Scientist: This site on a GNAT family N-acetyltransferase from Gemella mixes aromatic rings with acidic loops. How does a binder cover the rings while satisfying the polar groups around them? The starting point is a 68-residue minibinder.

Target: MEFREIEYSDIELILKYKNHILKYSDHIHGAAGLKDSDNIENWIKEVKLATKKETLLNKDFVPANTFVLIIENKIVGIINLRHELNDYLFNFGGHIGYSVRHDERRKGYAKLMMKKCLEFSFDNLKLDKILVTCDSENIASEKTILASGGILENIVNEGDKLTKRHWIYKNK

Starting binder: MDEFLSELLKAQRAFRGFKDFKDLRRSFKDNNGASKEAARVLLQNLESQVESDPELKESYEKLKAALQ

In silico complex, binder last:
């Protein structure tokens, strides 16, 4: 089992992951725009450049890390950790987004990725608290947030959906 | 983008159910923030769809002004 940042050697595994998720959904949460990429190598380059503010290509975005969970030479999930919150992220997107392969769900991988991602945020980025959001109707996502120590702050209107905003604090 | 996001939230009732509006919101969630380029594409796609509805047109013009 590996949990690590993306490497160029992952191109084929990432393509398989992208194709799998898009069979079941029209978007890929937590993958830093992977859906819209037409070149996986370029996407990896952008993800690697996004880890530092000074190398970030799109100044509308915030710096972020993108991690993969690999089981038996297969990417089972991807999780994205934004280092800071701009206005959209503060209201709706949060620090963390993630996805798990449909055929690998209900195995605790979302909770595992969340745990490791939170450890990185608290220990490496020195953040004190992490905002994680979910649609109010997304019971599975909220269960993962609550299991990770999330405390509901409020619910905001995001158009045709309500968004629950939870904070996860470093050990109090 | 602060003004644009503020106007987007005000406009959400008027644009409820619009595919392009929902697609923009999804794009903002799937990326590391809201981009001016994505917002500009939304406005281009909405322009012809709002011409016959005064409430939608008013909301559209406020969104457009906020993006400048």

Colleague: We can compare swaps step by step against the working design, meaning the best so far. Every structure and binding outcome here is computed rather than measured.

Scientist: Binder D2, in the opening loop, rests against the target's D87, acid beside acid. What's D2E likely to do to binding?

Colleague: Likely nothing. E2 still puts a negative charge near D87, so any repulsion presumably remains. We keep the starting design.

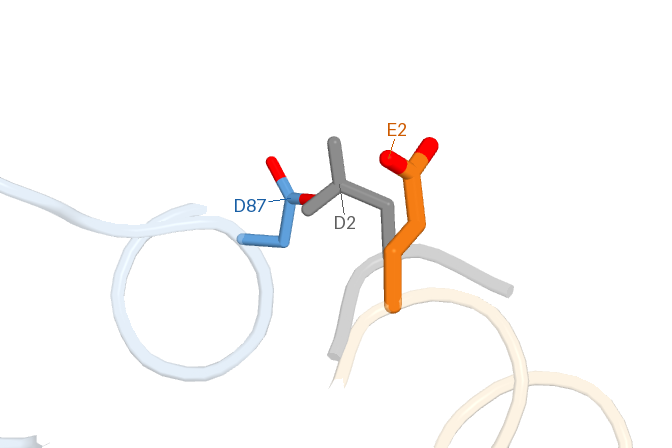
D2E beside target D87, with the old side chain gray, the new one orange and target residues blue. Only one of the repeated predictions is pictured each time, with dashes for its possible hydrogen bonds; the text follows the consensus of the predictions, so the two can differ.

Scientist: Binder S35 sits in a loop against target F61. Is the S35Y variant's binding stronger or weaker?

Colleague: Much weaker, by prediction. No reliable bound arrangement emerges. The loop may have no room for a tyrosine ring.

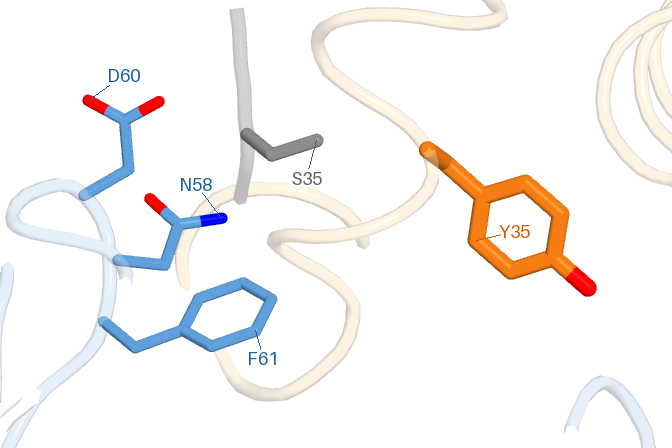
S35Y overlaid on the earlier pose, with target N58, D60 and F61.

Scientist: L9, in the binder's first helix, touches target F92. Does L9F improve or worsen binding?

Colleague: Neither; the prediction looks neutral. F9 keeps F92 and reaches target E158, while binder R26 loses its hydrogen bond to target H27. The extra bulk seems to bring no net benefit.

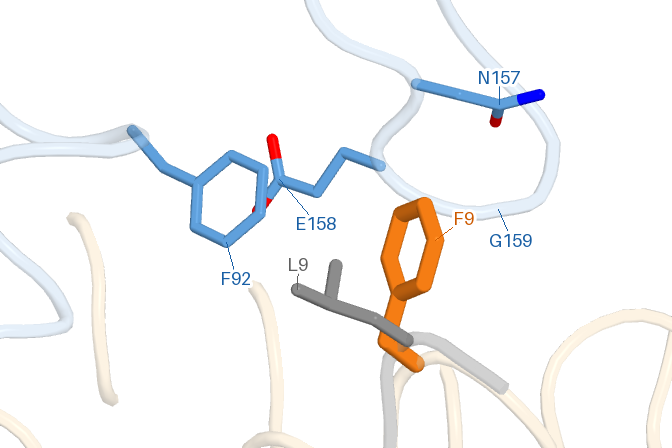
L9F with target F92, N157, E158 and G159.

Scientist: L9M puts a flexible chain at that same F92 contact. Would you keep it or drop it?

Colleague: Either way; predicted binding doesn't shift, so leucine stays. M9 also touches target F92 and E158, apparently doing much the same job as phenylalanine.

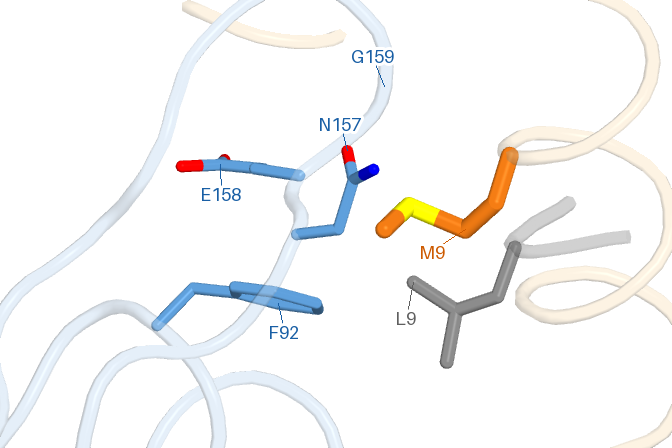
L9M with target F92, N157, E158 and G159.

Scientist: F28, in the binder's second helix, lies against target Y88. Is F28E worth it?

Colleague: Probably not; binding is predicted to fall sharply, and the binder's placement becomes uncertain. Glutamate probably can't replace the ring-against-ring packing, and its charge is costly to bury.

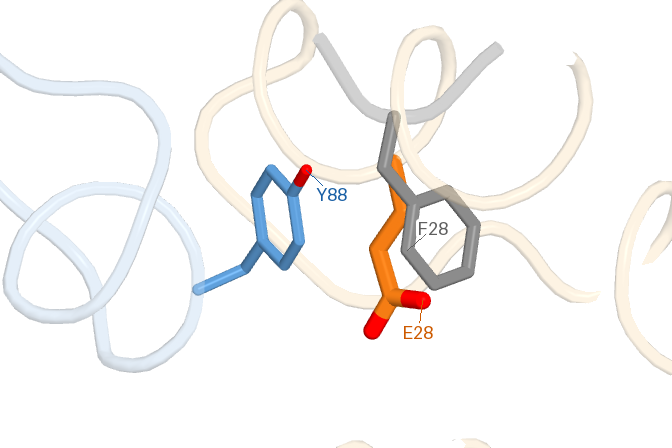
F28E overlaid on the earlier pose, with target Y88.

Scientist: Binder L5, in the first helix, touches target Y88 and F92. Is L5K an improvement over the working design?

Colleague: No, it's a predicted setback, with no dependable pose to inspect. Those two rings likely suit a hydrophobic neighbor better than a charged one.

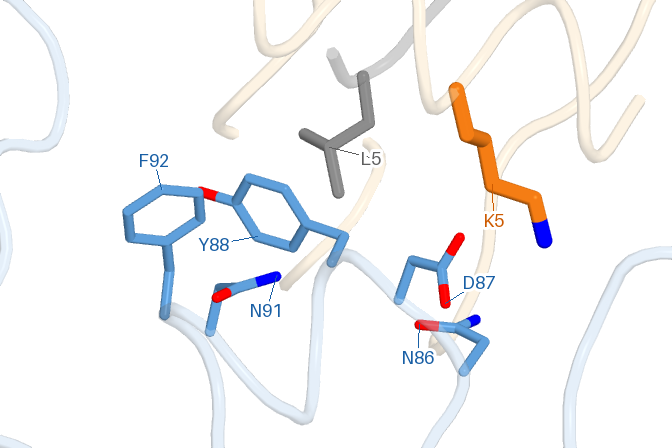
L5K with target D87, Y88, N91 and F92.

Scientist: Back to binder S35, against target F61. What's the smaller swap S35T likely to do?

Colleague: Likely diminish binding a great deal. The complex again can't be placed with confidence. Since both tyrosine and a single added methyl fare badly, I suspect tight space or a loop shape that depends on serine.

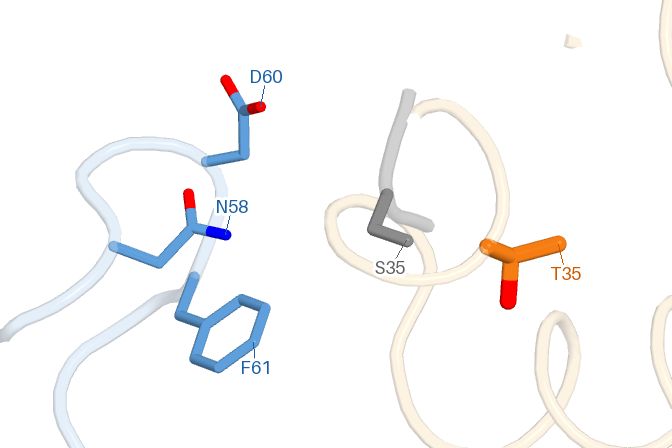
S35T with target N58, D60 and F61.

Scientist: Binder R25, in the second helix, makes a salt bridge with target E158 and hydrogen-bonds to its backbone. Stronger or weaker with R25Q?

Colleague: Neither; modelled binding is about equal. Q25 touches target Y88 and bonds to it through its own backbone. Binder R26 and K29 lose salt bridges to target D26 and D135, respectively, and binder Q12 leaves target G159. Gains and losses may cancel.

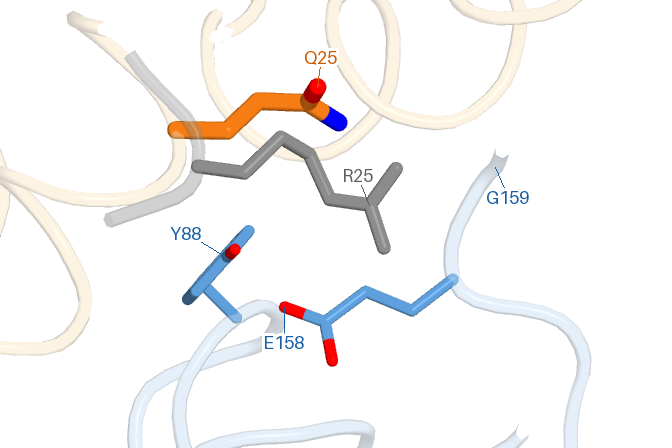
R25Q with target Y88, E158 and G159.

Scientist: Next door, binder R26 pairs with target D26, and both touches and hydrogen-bonds to target H27. Does R26N help or hurt?

Colleague: Neither; it's predicted to be neutral. N26 still leans on H27 without the salt bridge or hydrogen bond, suggesting those add little.

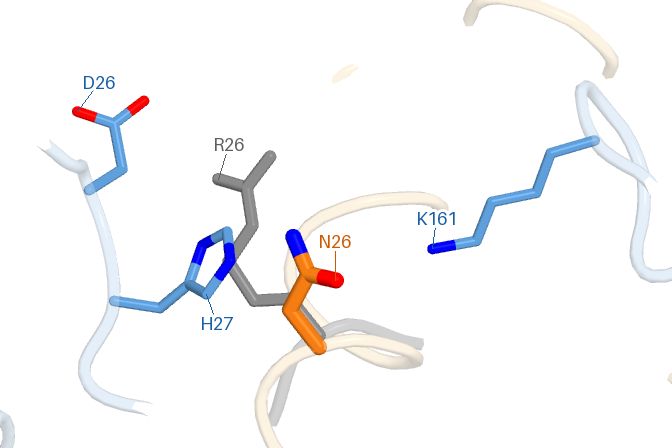
R26N with target D26, H27 and K161.

Scientist: And R26H, replacing the same arginine beside target D26 and H27? Keep or drop?

Colleague: Either way; computed binding holds steady. Histidine also retains only the H27 packing, which may be all this position needs. The working design is still the starting sequence.

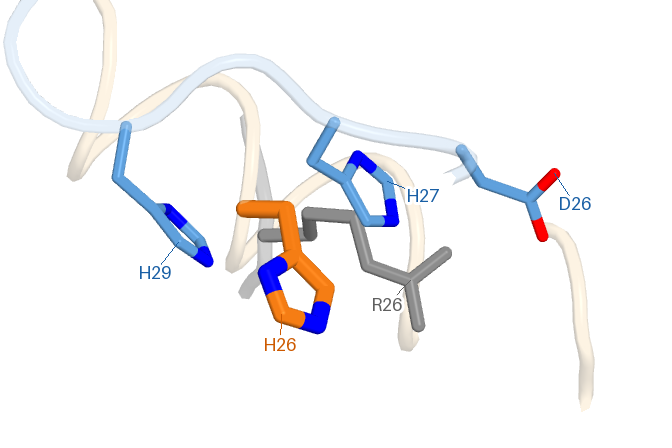
R26H with target D26, H27 and H29.

Scientist: L9V shortens the binder side chain that meets target F92. Worth it?

Colleague: Probably, yes. A gain in binding is predicted, and L9V enters the working design. V9 touches target D87, Y88, N91 and F92. Binder M1 gains target D60, binder L8 gains Y88, and binder L5 trades Y88 for target N86. Binder D2 also eases away from D87. Unlike phenylalanine or methionine, compact valine may let the helix settle into a better position.

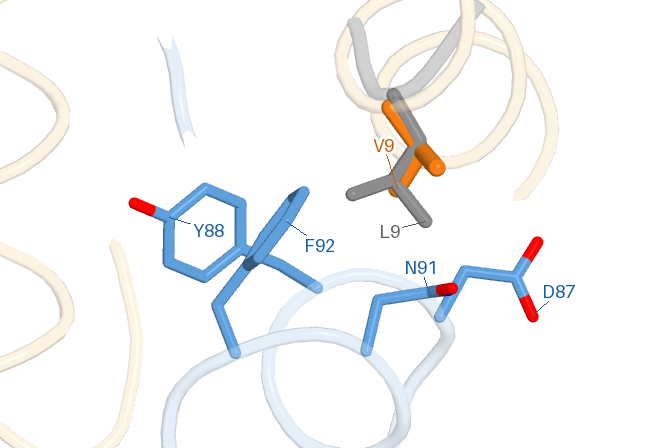
L9V with target D87, Y88, N91 and F92, the old binder overlaid on the new pose.

Scientist: Binder D2 now only grazes target D87. Is D2S an improvement over this working design?

Colleague: Yes, a large predicted improvement, so it's carried forward with L9V. S2 hydrogen-bonds to D87 through both side chain and backbone. Binder L5 moves from target N86 to D87 and Y88, binder V9 reaches target E158, and the recent M1 and L8 contacts disappear. A neutral hydroxyl can donate a bond to a carboxylate, which likely explains its advantage over aspartate and glutamate.

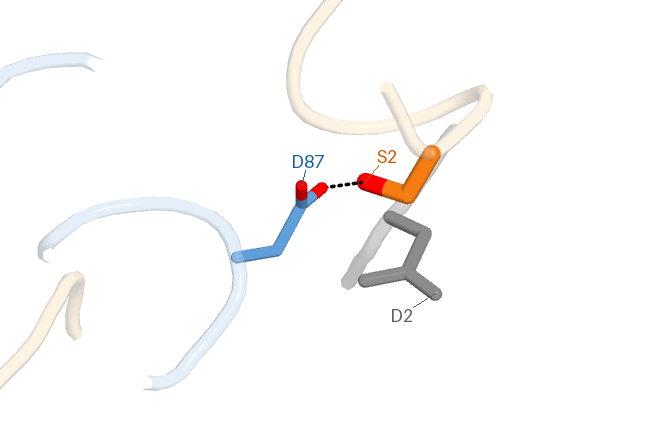
D2S with target D87, the old binder overlaid on the new pose.

Scientist: Binder Q12, in the first helix, brushes target E158, G159 and D160. What's Q12K likely to do?

Colleague: Likely diminish binding severely. K12 does form a salt bridge with E158, bond to its backbone and touch G159. But binder S2 loses its backbone bond to target D87. Binder K22 also takes over target D26 from binder R26, which ends up against the target's like-charged K35. The new pairing may cost more elsewhere than it earns locally.

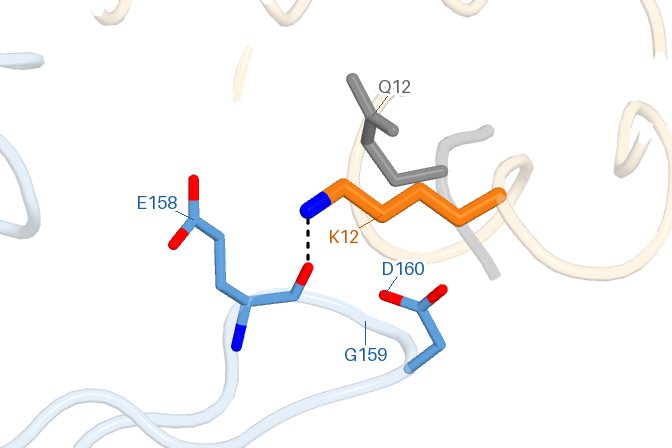
Q12K with target E158, G159 and D160.

Scientist: Binder K29, in the second helix, lies on target Y88, pairs with target E158 and bonds through its backbone to target R82. Stronger or weaker with K29R?

Colleague: Weaker, the prediction says. R29 pairs with target E158 and D160, but gives up Y88 and R82 and presses against the target's positive K161. Binder S2 loses a bond to target D87, and binder V9 leaves target F92. Despite some new contacts elsewhere, the broader arginine tip seems to fit less well.

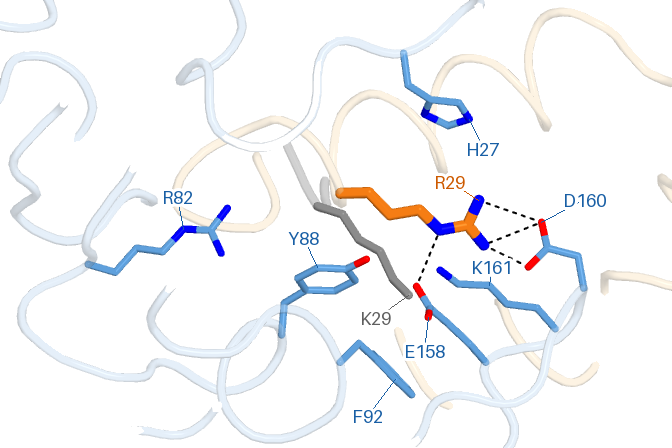
K29R with target R82, Y88, E158, D160 and K161.

Scientist: E61, in the binder's fourth helix, has no consistent contact with the target. Does E61D improve or worsen binding?

Colleague: It's predicted to worsen it greatly. D61 makes no lasting contact either, and although binder S2 loses a bond to target D87, the contacts don't explain so large a drop. Aspartate's lower helix propensity might unsettle the fold.

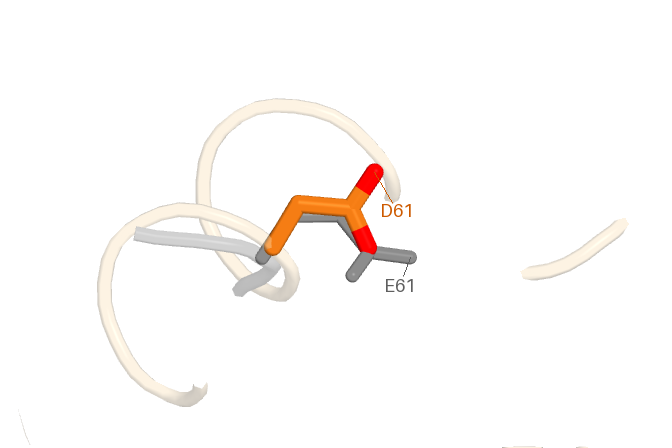
E61D, with no target residue close enough to draw.

Scientist: E37, in the binder's third helix, just skims target D60. Would you keep E37M or drop it?

Colleague: Drop it; predicted binding suffers badly, and no trustworthy pose remains. That faint original contact doesn't tell us why.

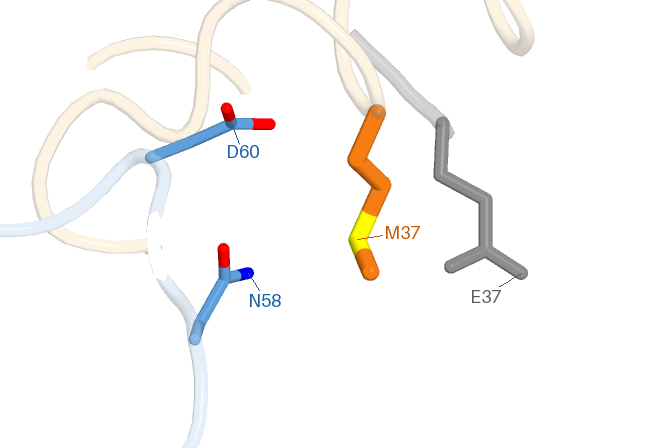
E37M overlaid on the earlier pose, with target N58 and D60.

Scientist: Which design comes out best overall?

Colleague: The one carrying L9V and D2S, predicted to bind far better than the start, with a confidently modelled interface.

Final binder: MSEFLSELVKAQRAFRGFKDFKDLRRSFKDNNGASKEAARVLLQNLESQVESDPELKESYEKLKAALQ

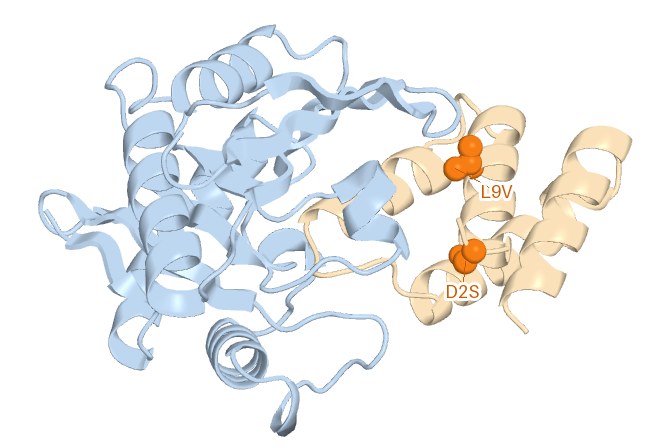
The final complex, with the target pale blue, the binder pale orange and the D2S and L9V side chains as orange spheres.

Scientist: So what does this target want from a binder?

Colleague: The predictions favor hydrophobic cover for target Y88 and F92, supplied by binder L5, F28 and a compact V9. They favor a small neutral hydrogen-bond donor at binder position 2, facing target D87, and lysine at 29, spanning target Y88 and E158. Binder D30, N31 and N32 add hydrogen bonds to target H29, R82 and nearby backbone, though no swap tests them.

Binder positions 25 and 26 look tolerant of the polar replacements tried. The predictions argue against burying charge at the aromatic patch, enlarging binder S35, or assuming that residues with little contact, like binder E37 and E61, are free to change. They also disfavor adding salt bridges to the target's acidic loop at the expense of existing packing and hydrogen bonds.